On the transcriptional regulator MraZ from Bacteroidota, a loop bearing a phenylalanine lies beside a patch of helices where hydrophobic side chains mix with charged ones. This is the surface that our 93-residue helical minibinder covers at the outset.

Target: MFTFIGDFACRTDAKGRVVFPSAFKKGLGEGDVRLVVRKDLFESCLVIYPFSVWEEELSRIRAKLNPYNREHNRFLRNFFRGSAEVSLDGNGRFLIPKRLMEQIDAAREVVLLGVDRCIEVWSKEVYDEEDLSREGLGDLAEKILGESGSGDEIR

Starting binder: SERLRMKLLFFRIGGATDPQRALRVMFRSAAKNGELRELVEGLAEVVRDVAREEGPAAAEELMQETRTVMEREGMSPELVERIMRQLRRAAAQ

The predicted pose of the binder on its target:
Amino acid sequence: MFTFIGDFACRTDAKGRVVFPSAFKKGLGEGDVRLVVRKDLFESCLVIYPFSVWEEELSRIRAKLNPYNREHNRFLRNFFRGSAEVSLDGNGRFLIPKRLMEQIDAAREVVLLGVDRCIEVWSKEVYDEEDLSREGLGDLAEKILGESGSGDEIR
Amino acid sequence: SERLRMKLLFFRIGGATDPQRALRVMFRSAAKNGELRELVEGLAEVVRDVAREEGPAAAEELMQETRTVMEREGMSPELVERIMRQLRRAAAQ
């Protein structure tokens, strides 16, 4: 069972490699150095899975998709295209593909955040700004959805 | 939008690592892009499908998670209740 906790500021080298935090390495064991990295569909971050966790997640996703549904097939294709298998090298580093780093607008500084069975990768700049005010959402939602306060509902 | 539909599909199949966080992100994004009605309609469809495929208890759990997110994001109680009525209506279909 993998449990990743904590956040760690990291810096990529010239090739885009990042040192895997020793705290997270403890959960991998010596034999499980294969990882999968993909862009998160909801957040502006990447998600790193140990390969066995990835296999479990992929199995769950496939069980819920209809192979004859065109939209489901398009989803699955994009899901695989956005994923990359990586591994730790002899120095405990791994390469984050440049295309994935660009999708989260990351320069050299990133934060690796443990989220139970996965690790998220955030641009340091975005991570430091993540604590956005929630006050704006409530006001905006009221304007868009509640136009008259007593008018027609969301149809 | 196609992006919103893909997010809803991924959410429906249980792909999000943190479902409440995914809901929060979807609401914030939809509000920013003027798509809140489309999001609520899509969530209603998800709730209906969950009720049919996984039972009313699973649909109720999803609806309560959605209520929690809307309340934590500061939506007015009146607006929350209007959205919840739409979701409950969908669950009964």

The binder's first helix lays L9, F10 and I13 against target F75, while its second covers target F42 and pairs R21 with target E43 and E120. Every structure and outcome here comes from computation, with nothing measured. Each mutant is compared with the parent sequence, the best design so far. Residues belong to the binder unless marked as the target's.

Do L79V and R85E impair predicted binding?

Prediction: No, it stays about the same. Neither helix 5 position holds a lasting contact with MraZ before or after, which probably explains the indifference. The parent sequence stays.

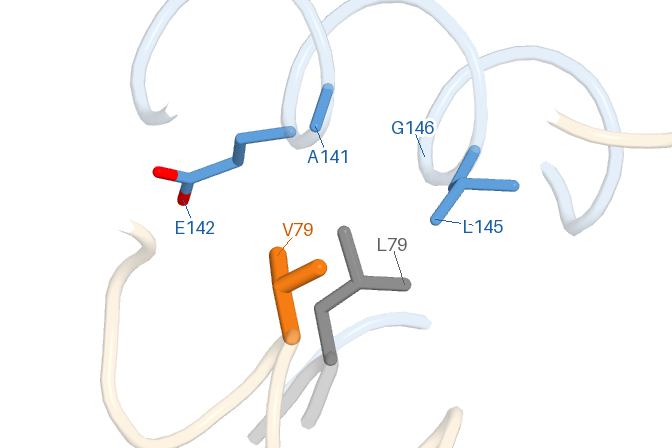
L79V near target A141, E142 and L145, with the old side chain gray, the new one orange and target residues blue. Throughout, dashed lines are the polar contacts of just the one model drawn; only those that persist from model to model count as bonds in the text.

Do L9F, E73R and R82A undermine what the parent sequence does well?

Prediction: No, the mutant keeps pace, but is not adopted. The larger ring at position 9 adds target L65 and E71 to its partners, while the other two sites stay off the interface. The binder shifts and gives up contacts, including F10 with target F79, perhaps cancelling the gain.

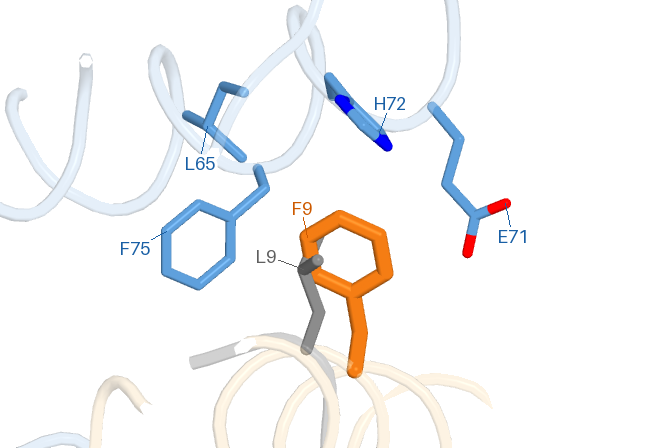
L9F among target L65, E71, H72 and F75.

Is the computed effect of L9F with M75F on affinity positive, negative or null?

Prediction: Positive, and both swaps carry forward. F9 again reaches target L65. In a binder loop, F75 settles against target L137 and A141, a hydrophobic patch that the methionine did not hold. That foothold plausibly helps, though M75F is not tested alone.

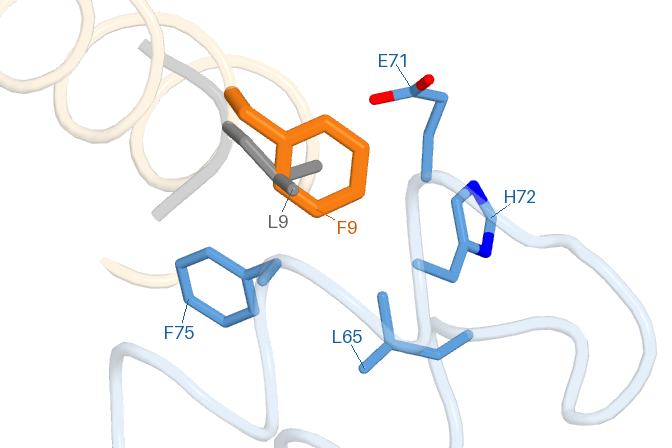
L9F beside target L65, E71, H72 and F75.

Do A31F, R82Y and R85W weaken modelled binding?

Prediction: Yes, and they are dropped. In the parent sequence, A31 grazes target L137 and L140, while R82 and R85 lie along the target's tail. Three bulky aromatics may be hard to fit there, but the mutant cannot be placed reliably enough to tell.

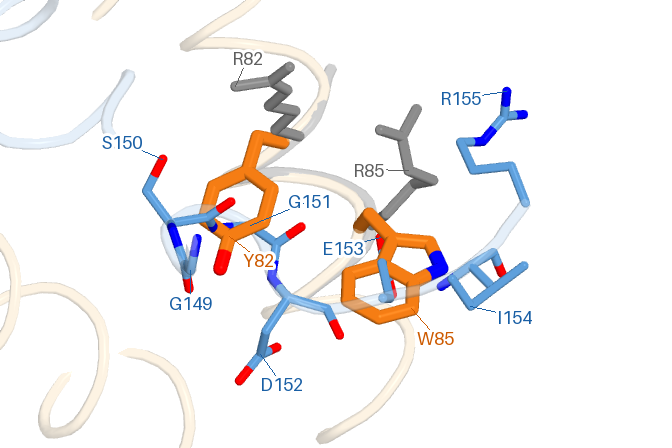
R82Y and R85W overlaid on the parent pose, near target residues G149 to R155.

Do G15A, V25A and V80I erode the strengths of the parent sequence?

Prediction: No, they build on them greatly, and all are kept. A15 preserves the backbone hydrogen bond to target R60, A25 still touches target F42 and E43, and I80 has no steady partner. F11 takes over from F10 against target F42. A smaller residue 25 may let helix 2 sit more comfortably on that loop, though the credit cannot be divided.

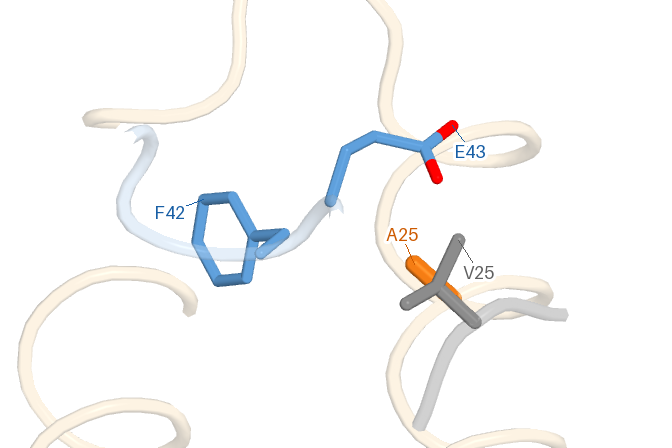
V25A facing target F42 and E43.

Are F9G and A16P expected to raise affinity, lower it or leave it alone?

Prediction: Lower it sharply, so neither is kept. F9 fits against target L65, H72 and F75, whereas glycine only brushes the last of these and tends to loosen helices. P16 retains alanine's contact with target F42, but may also distort its own loop.

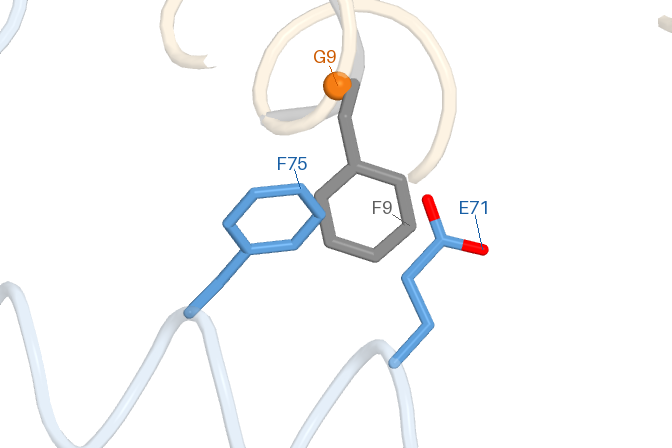
F9G near target E71 and F75, with the old binder overlaid on the new pose.

Do I13D and R28Q impair computed binding?

Prediction: Yes, severely, and the parent sequence stands. D13 keeps isoleucine's contacts with target K64, but brings a charge to a largely hydrophobic patch, and neighbouring F9 lets go of target L65 and F75. On helix 2, Q28 loses arginine's salt bridge to target E130.

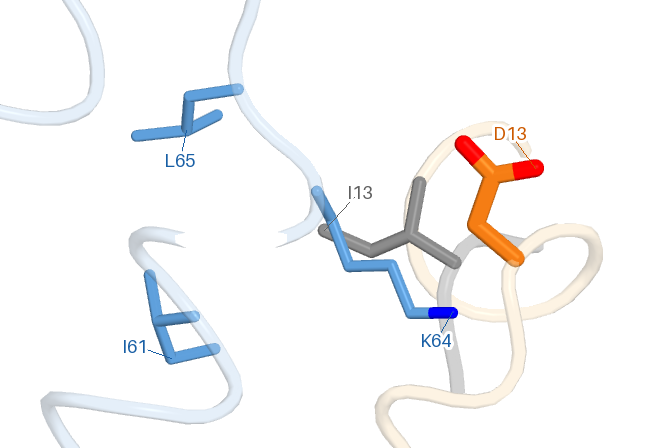
I13D beside target I61, K64 and L65.

Do F11Y and L79R undercut the parent sequence?

Prediction: Yes, badly, and both are discarded. No dependable arrangement of the complex emerges. F11 had rested on target F42 and L79 on target A141 and L145, so a hydroxyl or a charge may be unwelcome at these nonpolar contacts.

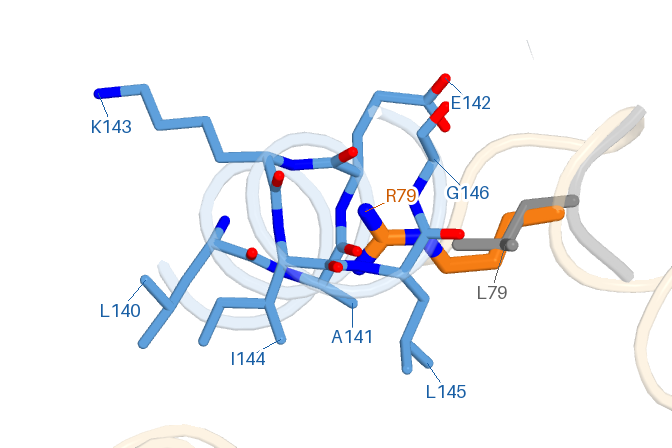
L79R overlaid on the parent pose, near target A141, I144 and L145.

Is the modelled effect of R28N and E73Q on affinity positive, negative or null?

Prediction: Essentially null, so nothing changes hands. N28 gives up the salt bridge to target E130. Q73, on helix 4, stays against target L137 but loses a backbone hydrogen bond to target G138. The bridge looks dispensable, which casts suspicion on I13D in the earlier pair.

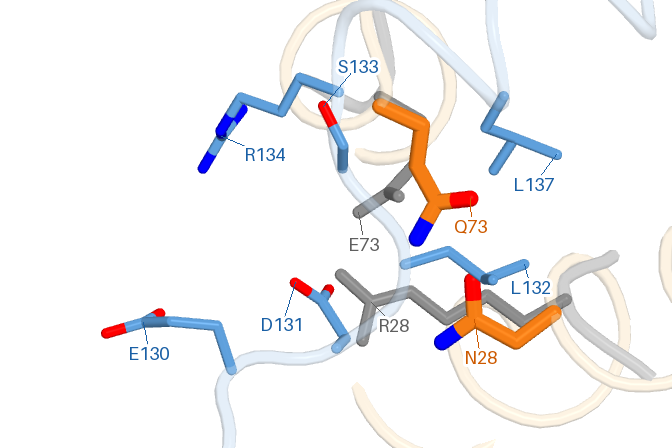
E73Q and R28N near target E130, R134 and L137.

Do K7I, I13N and G14W harm predicted binding?

Prediction: Yes, greatly, and none survives. The parent sequence sets K7 on target F42, I13 on target K64 and the G14 backbone against target R60. The mutant's placement is uncertain, but a polar residue 13 or a huge ring replacing a flexible glycine could upset the turn after helix 1.

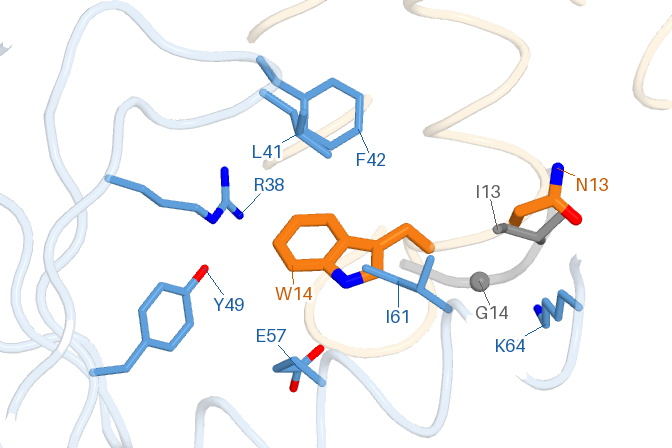
G14W and I13N near target L41, F42, I61 and K64.

Do A22I, F27H and L36F undermine the existing fit?

Prediction: Yes, heavily, so they are set aside. A22 had sat on target F42, F27 had skimmed target L137, and helix 3's L36 had nestled against target A141, I144 and L145. Crowding at 22 or 36 is plausible, though there is no trustworthy mutant structure to check.

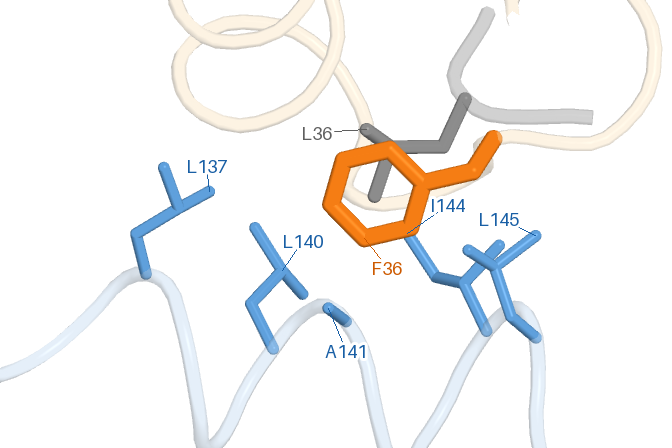
L36F overlaid on the parent pose, beside target A141, I144 and L145.

Do A25F and R82T move predicted affinity up, down or nowhere?

Prediction: Far down, and the parent sequence remains. F25 touches target F42, but neither it nor R21 now packs against target E43, suggesting that the ring is too big. T82 trades a hydrogen bond to the backbone of target L145 for contact with target E153 and I154.

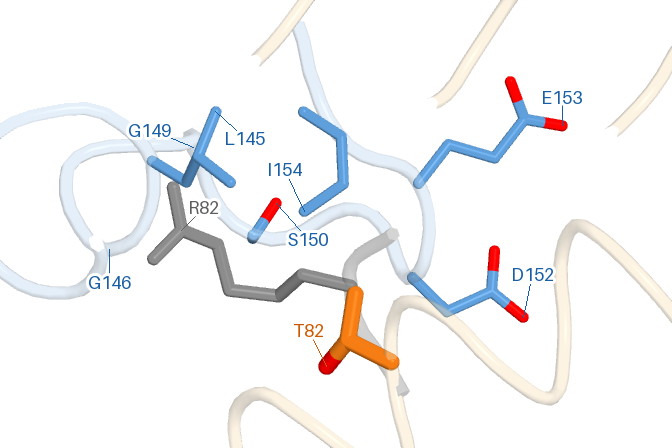
R82T near target L145, E153 and I154.

Do E65L, F75M and L79Q impair modelled binding?

Prediction: No, it is left about intact, though the swaps are not retained. Position 65 stays off the interface. The binder shifts, and positions 36, 75 and 79 release the target helix around A141, while A15 gains target I61. The contacts do not explain why this costs so little.

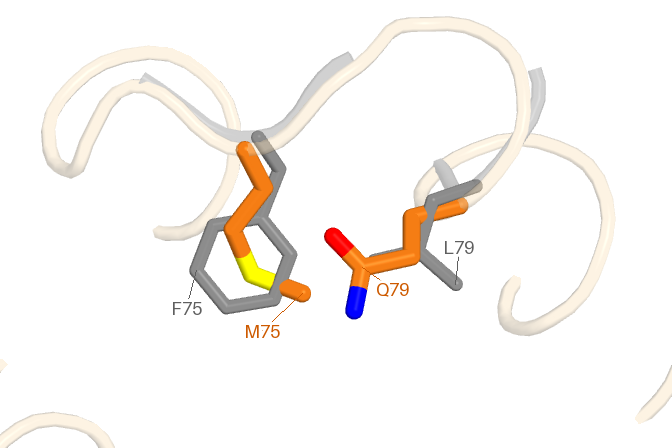
F75M and L79Q, with the old binder overlaid on the new pose and no target residue near enough to draw.

Do E73S and R85E undermine what the parent sequence achieves?

Prediction: No, they build on it, and both carry forward. Like glutamate, S73 touches target L137 and bonds backbone to backbone with target G138. Position 85 has no stable partner either way. These unchanged contacts leave the gain unexplained.

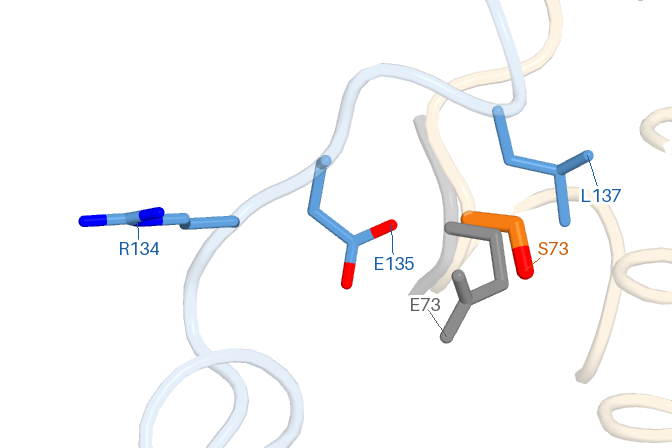
E73S beside target R134, E135 and L137.

Is the expected effect of A15E and R21K on affinity positive, negative or null?

Prediction: Negative, so both are dropped. E15 exchanges a backbone hydrogen bond for salt bridges to target R38 and R60, but approaches the like charge of target E57. K21 loses the bridges to target E43 and E120, perhaps because lysine lacks arginine's reach and broad charged tip.

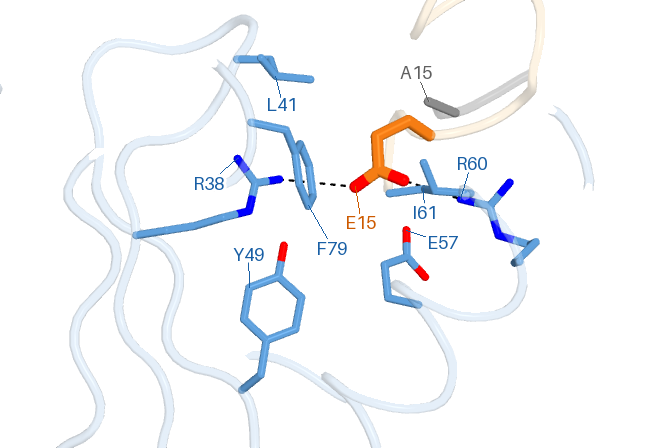
A15E among target R38, E57, R60 and F79.

Do F10D and A25I weaken computed binding?

Prediction: Yes, drastically, and neither is kept. The binder has no reliable placement. F10 had filled a hydrophobic site formed by target L41, I61, F75 and F79, where burying aspartate should be costly. Isoleucine at 25 may also crowd target F42 and E43.

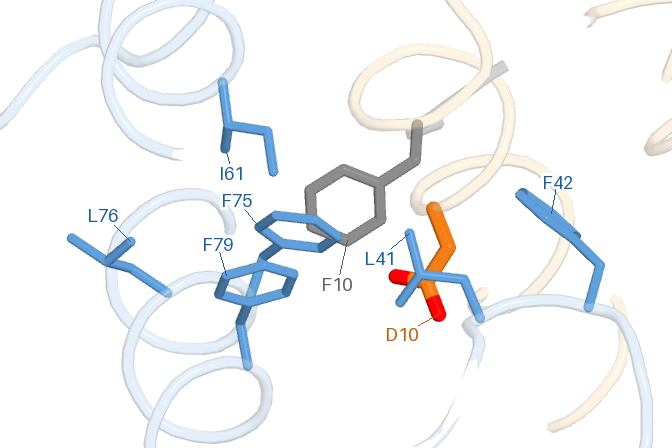
F10D among target L41, I61, F75 and F79.

Do A22Y and L36V compromise the parent sequence?

Prediction: Yes, by a wide margin, and they are discarded. Y22 still meets target F42, and V36 keeps leucine's partners. However, F11 and A16 lose target F42, and G14 loses its bond to target R60. Tyrosine may be pushing its neighbours away, although looser packing by valine could contribute.

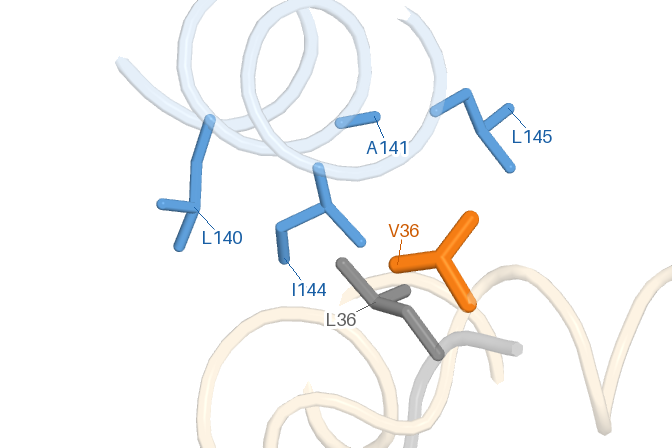
L36V beside target L140, A141, I144 and L145.

Is the predicted effect of A25R and S73R on affinity positive, negative or null?

Prediction: Strongly negative, so neither is adopted. R25 gains a salt bridge to target E43 but leaves target F42, and R21 stops packing against that same glutamate. R73 keeps serine's contacts, although nearby F75 loses target G138. Bulk at 25 is again a suspect.

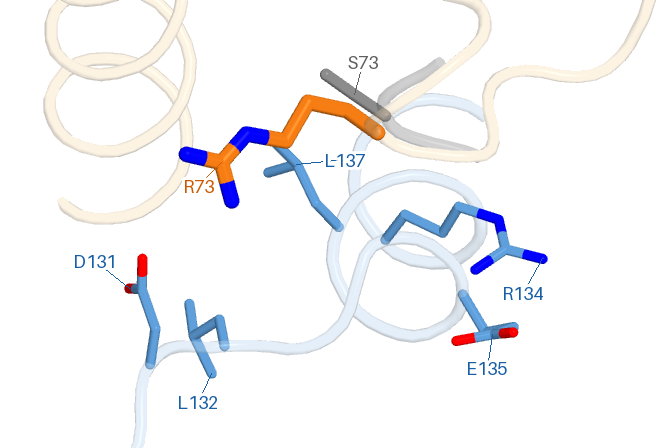
S73R near target R134, E135 and L137.

The best design overall carries L9F, G15A, V25A, E73S, M75F, V80I and R85E. It is predicted to bind far better than the start, with a confidently modelled interface.

Final binder: SERLRMKLFFFRIGAATDPQRALRAMFRSAAKNGELRELVEGLAEVVRDVAREEGPAAAEELMQETRTVMERSGFSPELIERIMEQLRRAAAQ

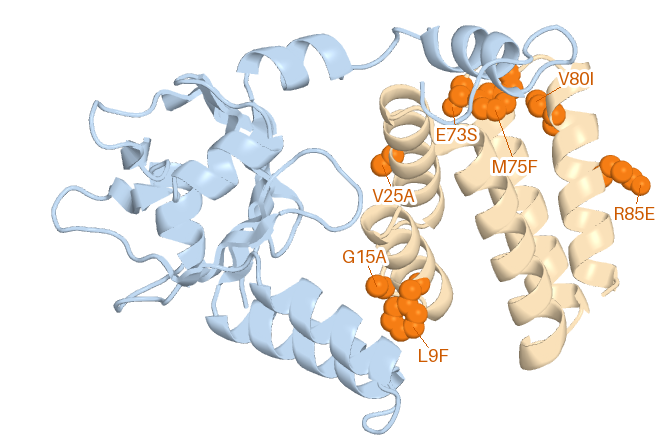
The final complex, with the target pale blue, the binder pale orange and side chains that differ from the start as orange spheres.

What does MraZ want from a binder? The predictions favor a hydrophobic face on helix 1, with F9 and F10 around target F75, F11 on target F42 and I13 along target K64. They favor small residues at 14 and 15, whose backbones bond to target R60, alanines at 22 and 25 over target F42, and arginine at 21 for target E43 and E120. L36, F75 and L79 add nonpolar contact around target A141, though one mutant sheds it at little cost.

Since the swaps come in groups, the warnings are inferences: avoid stripping the ring from 9 down to glycine, putting polar groups at 10 or 13, or adding bulk at 14, 22 or 25. In these models, a new salt bridge does not make up for disturbing the contacts around it.